The target is a bacterial MmcQ/YjbR family DNA-binding protein.

Target sequence: MERAAEPAERFRRLCLALPEAYEQETWGSATYRVRGRIFAMQGGEARAVTVTCKSPPGVRDAMVQEDPGRFYVPPYVGPKGWIGVRLSSAVDWAELADLIEWSYRATAPKRVAARLDGAGR

Starting nanobody, numbered sequentially along the chain: QVQLQESGGGLVQAGGSLRLSCAASGSISSGDVMGWYRQAPGKQRELVAVIFDNFRVAADSVKGRFTISRDNAKNTVYLQMDSLRPEDTAVYYCNAYVFGRPLEEYWGQGTQVTVSS

The two are predicted to dock like this:
Amino acid sequence: MERAAEPAERFRRLCLALPEAYEQETWGSATYRVRGRIFAMQGGEARAVTVTCKSPPGVRDAMVQEDPGRFYVPPYVGPKGWIGVRLSSAVDWAELADLIEWSYRATAPKRVAARLDGAGR
Amino acid sequence: QVQLQESGGGLVQAGGSLRLSCAASGSISSGDVMGWYRQAPGKQRELVAVIFDNFRVAADSVKGRFTISRDNAKNTVYLQMDSLRPEDTAVYYCNAYVFGRPLEEYWGQGTQVTVSS
């Protein structure tokens, strides 16, 4: 049913709403990039979709400790400070949007990221 | 440059409350990360709570007892500490991470919190 894929589509829309963000498939998974650099990725399996993005310092370890059912340290990018989020039935979309935006600002060139401030959004 | 100044520490009986404040001077936006860490004698500094934009999280050891908040008009972050325990005794440090190349890290001087039984 399309409802089971809705969290992944909502995540995609959050990523693509950012200035110059684009989607590119890499190793069978959707990645979300700005100027060639990845700021968010989709992963997991069809029934257990996950997303990953860069985490603010201290936030990932705190979130994983608080709620290991929703947050985890992803393989490969975890040592680089990325956070994994399981898109289960209980997604806090305001929280996820803030994480995605932080990852984007940490990834995009300053002039590109500044368009978020100039757009008044 | 950002400067951080903590206040509100002191001596309190177990079960009591304190409110810590961290006033920031300089350019900090709501998207920059601010938080509280603490360090007890002989222990490593540990995260207490962080805030950025609409996102707030507290460490498990203080969840439900400590609340982080922000007053953007005063450029100040608060830590409301309720139901204090002797184990909460530590120096509490305000911290900020500000976007830069590389990310810029700032710390306050710390404020002592002592919880007596």
């Amino acid at each position: 049913m399309e409802r089971a894929a809705e969290p992944a589509e909502r995540f995609r829309r959050l990523c693509l709403a950012l200035p110059e963000a684009y989607e590119q498939e890499t190793w069978g998974s959707a990645t979300y990039r700005v100027r060639g650099r990845i700021f968010a990725m989709q992963g997991g399996e069809a029934r257990a979709v996950t997303v990953t993005c860069k985490s603010p310092p201290g936030v990932r370890d705190a979130m994983v400790q608080e709620d290991p059912g929703r947050f985890y340290v992803p393989p490969y990018v975890g040592p680089k400070g990325w956070i994994g989020v399981r898109l289960s039935s209980a997604v806090d979309w305001a929280e996820l949007a803030d994480l995605i935006e932080w990852s984007y600002r940490a990834t995009a060139p300053k002039r590109v990221a500044a368009r978020l401030d100039g757009a008044g959004r | 440059q950002v400067q951080l100044q903590e206040s509100g520490g002191g001596l309190v009986q177990a079960g009591g409350s304190l409110r810590l404040s961290c006033a920031a001077s300089g350019s900090i936006s709501s998207g920059d990360v601010m938080g509280w860490y603490r360090q007890a004698p002989g222990k490593q500094r540990e995260l207490v709570a962080v805030i950025f934009d609409n996102f707030r999280v507290a460490a498990d050891s203080v969840k439900g007892r400590f609340t982080i908040s922000r007053d953007n008009a005063k450029n100040t972050v608060y830590l409301q500490m309720d139901s204090l325990r002797p184990e909460d005794t530590a120096v509490y440090y305000c911290n900020a991470y500000v976007f830069g190349r590389p990310l810029e890290e700032y710390w306050g001087q710390g404020t002592q919190v002592t919880v007596s039984s």

All structures and effects on binding described here come from computation rather than experiment.

## Variant 1: Phe52Ile and Phe55Tyr

With Phe52Ile and Phe55Tyr in CDR2, the nanobody is predicted to bind worse than the starting design, which remains the parent. Originally, Phe52 lies against target Pro56, Asp98 and Trp102, and Phe55 against target Val59, Met63, Glu95 and Leu99. Removing one ring and adding a hydroxyl to the other may disturb this fit, but the variant cannot be placed reliably, so its contacts are unknown.

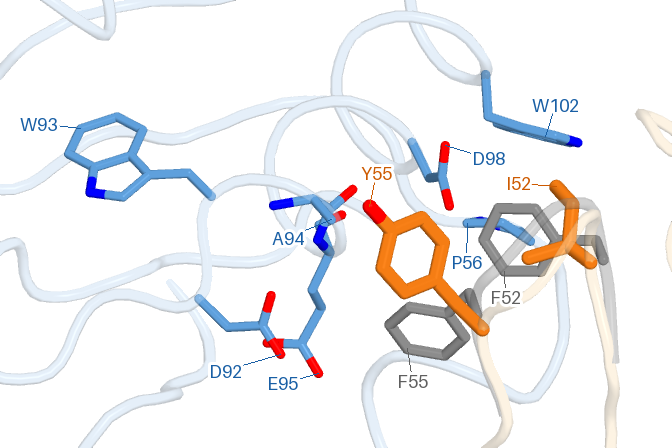
Phe52Ile and Phe55Tyr are laid onto the parent's pose near target Pro56, Glu95, Asp98 and Trp102, with old side chains gray, new ones orange and target residues blue. The close-ups each come from a single predicted structure, whose polar contacts are dashed; only those that persist from model to model count as bonds in the text.

## Variant 2: Arg101Asp and Leu103Val

The CDR3 pair Arg101Asp and Leu103Val greatly underperforms in silico and is dropped. In the parent, Arg101 hydrogen-bonds to the backbone of target Ala108, and Leu103 rests on target Pro57 and Trp102. An aspartate side chain cannot donate such a bond, and valine has less reach than leucine. No dependable binding mode emerges, and the two effects cannot be separated.

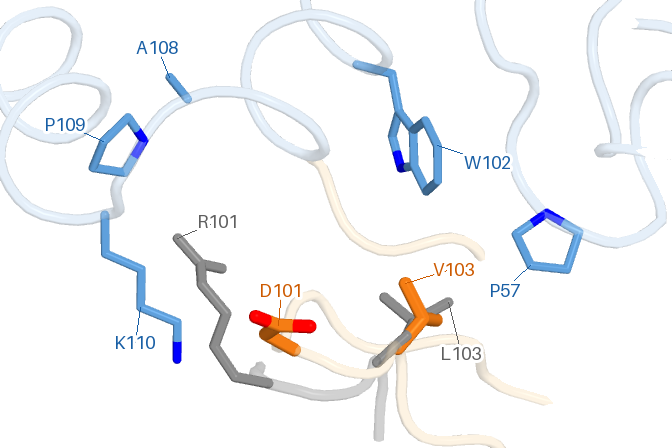
Arg101Asp and Leu103Val are shown with target Pro57, Trp102, Ala108, Pro109 and Lys110.

## Variant 3: Val33Ser

Val33Ser in CDR1 is predicted to boost binding greatly, and this variant becomes the parent. Valine touches target Pro56 and Trp102, whereas serine keeps only the proline contact. That alone does not explain the gain, though a small polar side chain may fit beside the tryptophan more easily than a branched nonpolar one.

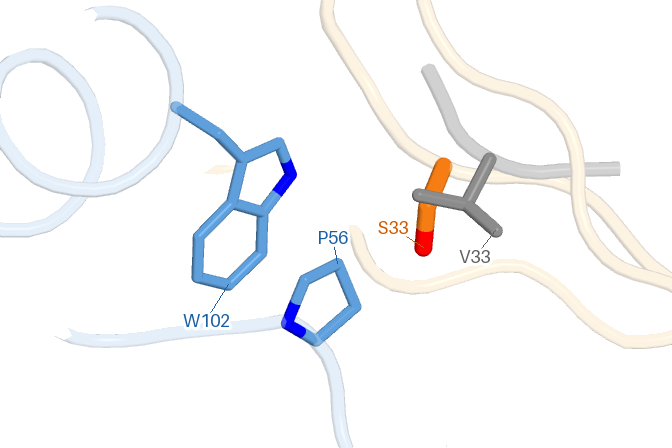
Val33Ser is shown beside target Pro56 and Trp102.

## Variant 4: Asp53Lys

The modelled interaction gets stronger with Asp53Lys in CDR2, which is carried forward alongside Ser33. The aspartate sits near the negative charges of target Asp98 and Glu101, while the lysine lies against Glu101 and forms a salt bridge with it. Exchanging repulsion for attraction probably accounts for the gain.

Other contacts also shift. Binder Ser33 now touches and hydrogen-bonds to target Trp102, and framework Leu47 reaches target Val59. Binder Ser33 and Phe52 lose contact with target Pro56, as does binder Leu103 with target Trp102.

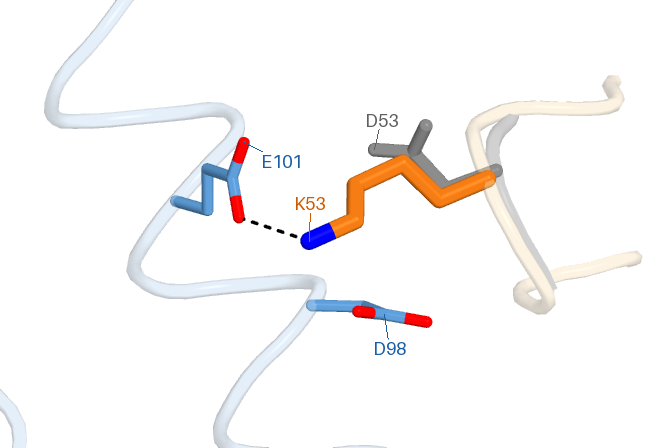
Asp53Lys is shown with target Asp98 and Glu101.

## Variant 5: Val98Ile

Val98Ile in CDR3 is computed to be neutral, so the parent stands. Both side chains merely graze target Lys110, and the extra carbon apparently finds no surface to bury against.

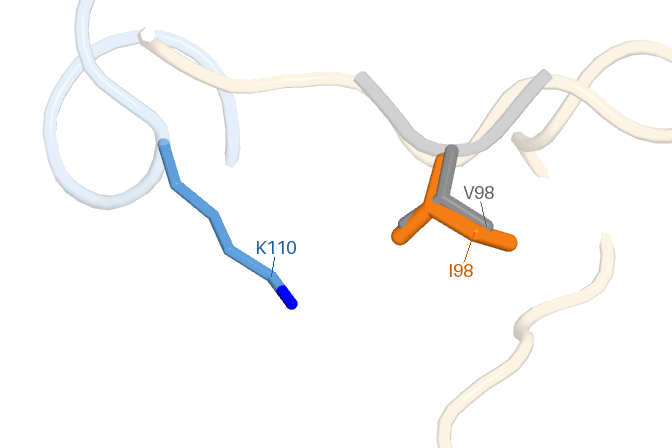
Val98Ile is shown near target Lys110.

## Variant 6: Phe52Tyr and Phe55Thr

Combining Phe52Tyr and Phe55Thr in CDR2 is computed to be highly unfavorable, and neither is kept. The parent's Phe52 contacts target Asp98, Glu101, Trp102 and Arg105. Its Phe55 sits among target Val59, Met63, Glu95, Asp98 and Leu99, with a backbone hydrogen bond to Asp98.

The variant docks differently. Tyr52 meets target Ala62, Met63 and Glu66 and hydrogen-bonds to Glu95, while Thr55 meets target Ala62, Gln65 and Glu66 and hydrogen-bonds to Glu66. These new polar contacts seem to be a poor substitute for the parent's arrangement.

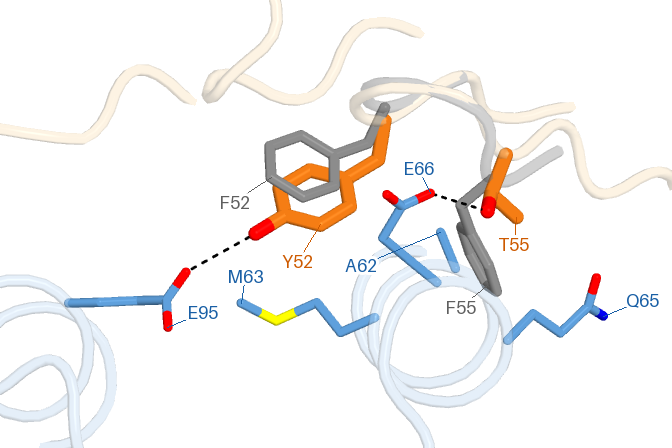
Phe52Tyr and Phe55Thr are shown with target Ala62, Met63, Gln65, Glu66 and Glu95, with the parent laid onto the new pose.

## Variant 7: Asp32Ser

Asp32Ser in CDR1 leaves predicted binding about the same and is not retained. Neither residue engages the target consistently, which may be why the charge is dispensable. Elsewhere, framework Asp60 is no longer close to the like-charged target Glu66, without evident benefit.

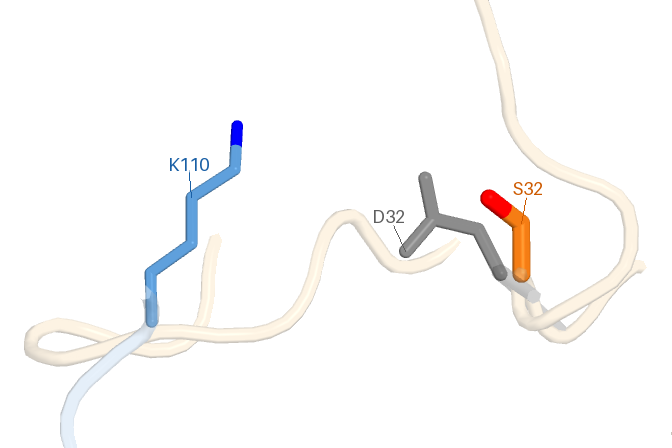
Asp32Ser is shown with target Lys110.

## Variant 8: Leu103Phe

Leu103Phe in CDR3 is predicted to diminish binding, so leucine stays. In the current parent it touches target Ala106, and phenylalanine keeps that contact while adding target Trp102. The contacts do not explain the loss, although the larger, more rigid ring may be awkward to accommodate.

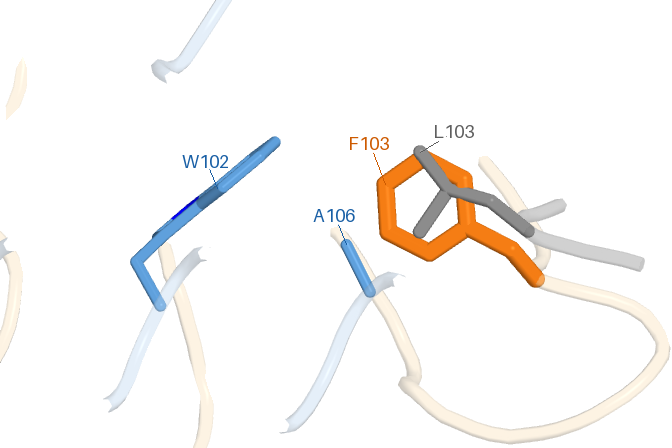
Leu103Phe is shown beside target Trp102 and Ala106.

## Variant 9: Arg101Ile

With Arg101Ile in CDR3, the variant performs on a par with the parent in silico and is set aside. Arginine hydrogen-bonds to the backbone of target Val34 and Thr107 and leans on Pro109 and Arg37, whose positive charge it shares. Isoleucine contacts target Arg37, Ala108 and Pro109, and framework Asp60 gains a contact with target Gln65. Nonpolar packing and relief from repulsion may offset the lost hydrogen bonds.

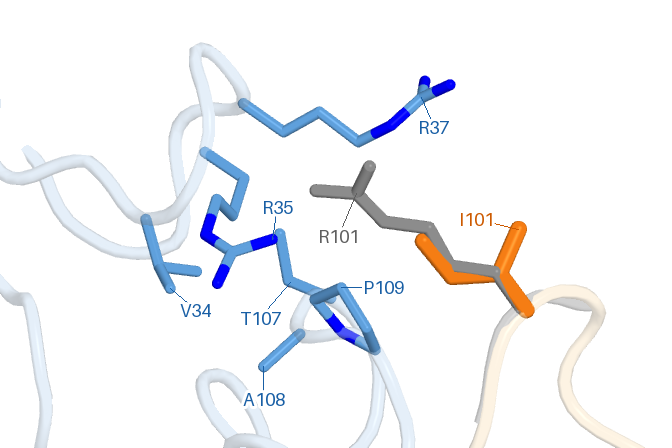
Arg101Ile is shown among target Val34, Arg37, Thr107, Ala108 and Pro109.

## Variant 10: Gly100Asp and Arg101Asp

The modelled interaction holds steady when CDR3 takes Gly100Asp and Arg101Asp, and the parent is unchanged. Gly100 only skims target Arg105, Ala106, Ala108 and Lys110, and Asp100 just brushes Lys110. Asp101 gives up the arginine's hydrogen bonds but forms a salt bridge with target Arg37 and still touches Pro109. Binder Leu103 also regains target Trp102. The gains and losses appear to cancel, perhaps because a salt bridge at the interface edge competes with water.

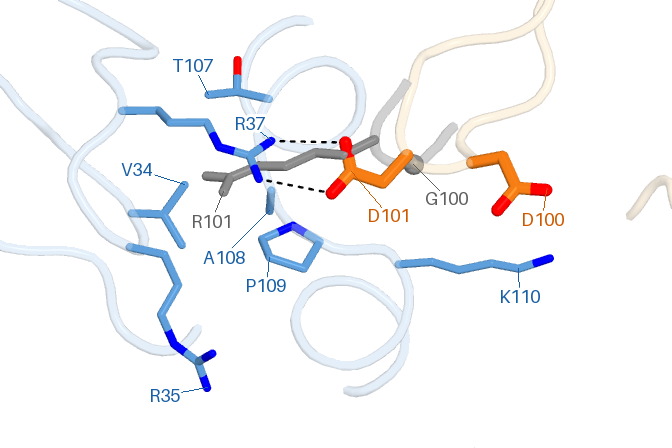
Gly100Asp and Arg101Asp are shown with target Val34, Arg37, Thr107, Pro109 and Lys110.

## Variant 11: Asp32Trp

Asp32Trp in CDR1 is predicted neither to boost nor to diminish binding and is not adopted. Like aspartate and serine, the much larger tryptophan finds no stable partner on the target, which suggests that this side chain lies outside the interface. Framework Asp60 picks up target Gln65, to no apparent effect.

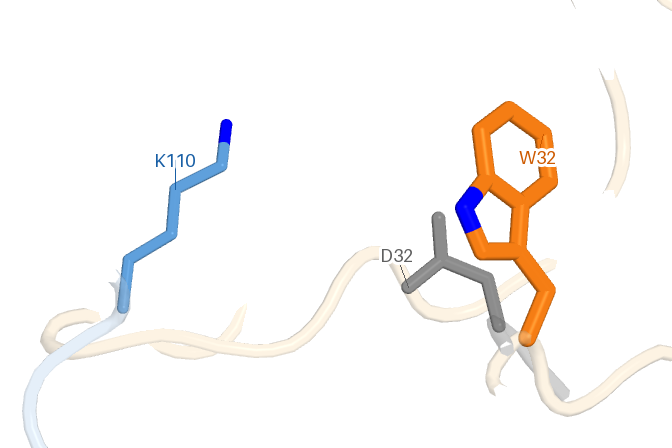
Asp32Trp is shown with target Lys110.

## Variant 12: Phe52His

The CDR2 variant Phe52His is predicted to bind much worse and is discarded. Histidine retains the contacts with target Glu101 and Trp102 but loses those with Asp98 and Arg105. This single mutation isolates position 52, where a phenyl ring probably covers the tryptophan and the carbon portions of the nearby charged side chains better than a smaller, polar imidazole does.

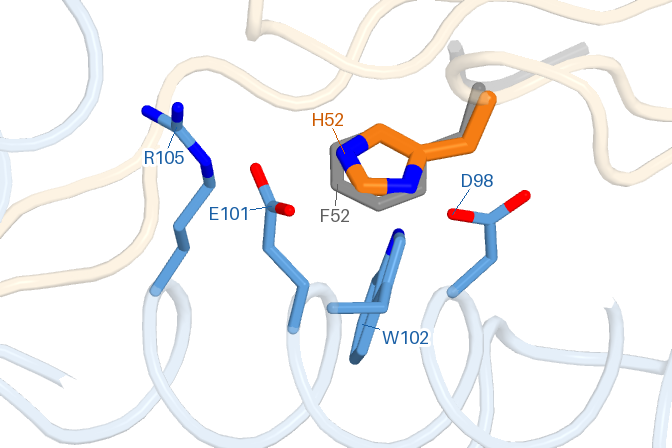
Phe52His is shown among target Asp98, Glu101, Trp102 and Arg105.

## Variant 13: Tyr97Phe

Tyr97Phe in CDR3 makes little difference to computed binding, and the parent is kept. Either ring rests against target Pro57 and Trp102, so the tyrosine hydroxyl seems to contribute little.

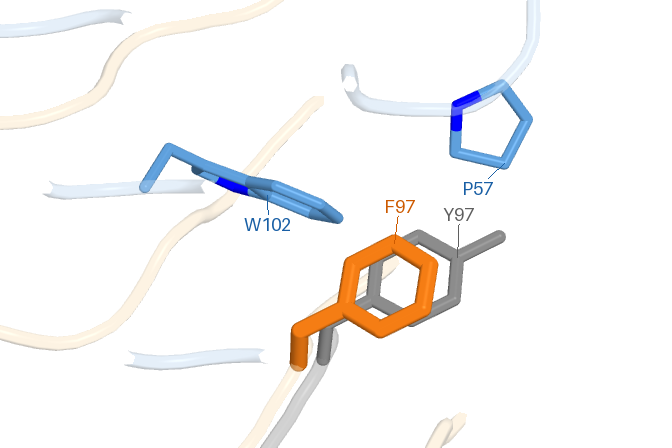
Tyr97Phe is shown beside target Pro57 and Trp102.

## Variant 14: Phe52His and Phe55Asp

The modelled interaction gets much weaker with Phe52His and Phe55Asp in CDR2, and both are rejected. The nanobody shifts to another pose, giving up the phenylalanines' contacts around target Asp98, Leu99 and Trp102. His52 only grazes target Ala62, Met63 and Glu66, while Asp55 lies against target Gln65 and the like-charged Glu66. A carboxylate probably suits the old, partly hydrophobic and partly acidic site poorly, but Phe52His is already very costly alone, so the share due to Asp55 is uncertain.

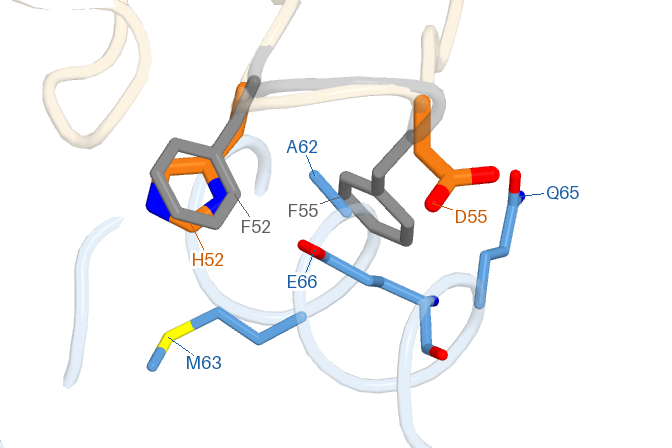
Phe52His and Phe55Asp are shown with target Ala62, Met63, Gln65 and Glu66, with the parent laid onto the new pose.

## Variant 15: Ser33Val and Arg101Asp

Pairing the CDR1 reversion Ser33Val with Arg101Asp in CDR3 underperforms by a wide margin in silico, leaving the parent in place. Val33 touches target Pro56 and Trp102 but cannot make serine's hydrogen bond to the tryptophan. Asp101 loses the arginine's contacts and only brushes target Lys110, with no salt bridge this time. In CDR2, Phe52 loses target Arg105, and Phe55 loses its backbone hydrogen bond to target Asp98. Variant 3 points to the reversion as a likely cause, though Asp101 may also contribute.

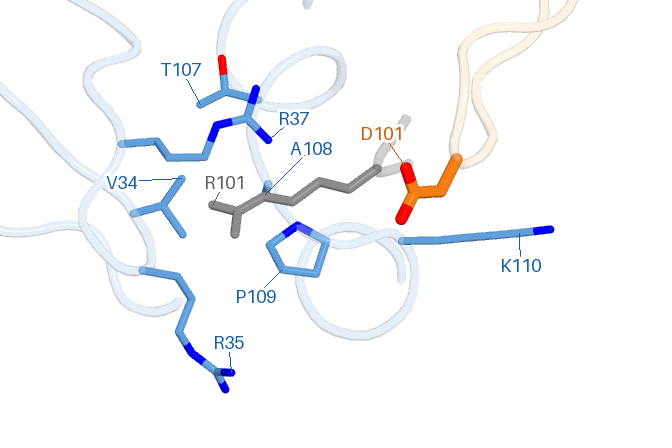
Arg101Asp is shown with target Val34, Arg37, Thr107, Pro109 and Lys110.

## Variant 16: Phe55Leu and Tyr97Leu

Phe55Leu in CDR2 together with Tyr97Leu in CDR3 is computed to be favorable, and both are carried forward. Leu55 preserves the backbone hydrogen bond to target Asp98 and the packing against Asp98 and Leu99, but no longer reaches Val59, Met63 or Glu95. Leu97 contacts target Pro57 and Trp102, as tyrosine does. Elsewhere, binder Asp60 gains target Gln65, binder Arg101 loses its bond to target Val34, and binder Leu103 leaves target Ala106.

These contacts offer no clear reason for the gain. Leucine may settle more easily than an aromatic ring while keeping each site hydrophobic, but neither mutation is tested alone.

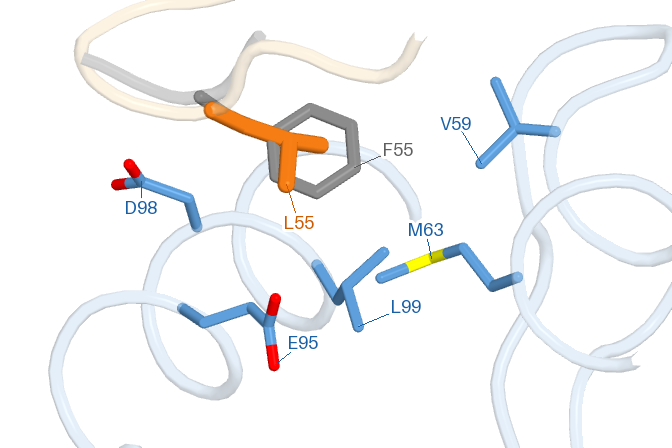
Phe55Leu is shown among target Val59, Met63, Glu95, Asp98 and Leu99.

## Final design

Variant 16 is the best design overall. It carries Val33Ser, Asp53Lys, Phe55Leu and Tyr97Leu, has a confidently modelled interface, and is predicted to bind much better than the starting nanobody.

Final sequence: QVQLQESGGGLVQAGGSLRLSCAASGSISSGDSMGWYRQAPGKQRELVAVIFKNLRVAADSVKGRFTISRDNAKNTVYLQMDSLRPEDTAVYYCNALVFGRPLEEYWGQGTQVTVSS

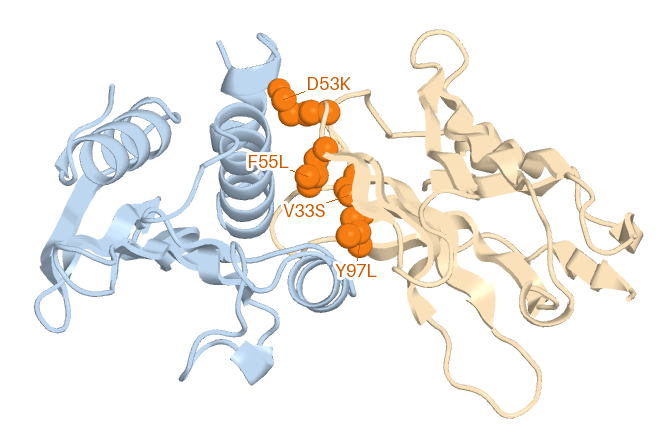
The final complex is shown with the target in pale blue, the binder in pale orange and the side chains that differ from the start as orange spheres.

## What the predictions favor

The predictions favor a binder that fits closely against the target helix bearing Asp98, Leu99, Glu101, Trp102 and Arg105, and against the neighboring stretch from Pro56 to Val59. The clearest preferences on the binder are a small hydrogen-bonding serine at 33, a phenylalanine at 52, and a positively charged lysine at 53 opposite target Glu101. Leucines at 55 and 97 are favored as a pair.

Several untested binder residues complete the modelled interface. Asn54 makes a backbone hydrogen bond with target Asp98, and Phe99 covers target Trp102, Arg105 and Ala106. Binder Leu47, Val50 and Val57 gather around target Val59. In the framework, Tyr37 hydrogen-bonds to the backbone of target Pro57, and Lys63 forms a salt bridge with target Glu66.

The substitutions tried at binder positions 32 and 98 matter little, as do Arg101Ile and the paired aspartates at 100 and 101, although both other combinations containing Asp101 fare far worse. The predictions argue against valine at 33, aspartate at 53, histidine at 52, phenylalanine at 103, and replacing Phe52 while making position 55 more polar. Across these variants, the size and chemistry of a side chain are a better guide to predicted binding than how much of the target it touches.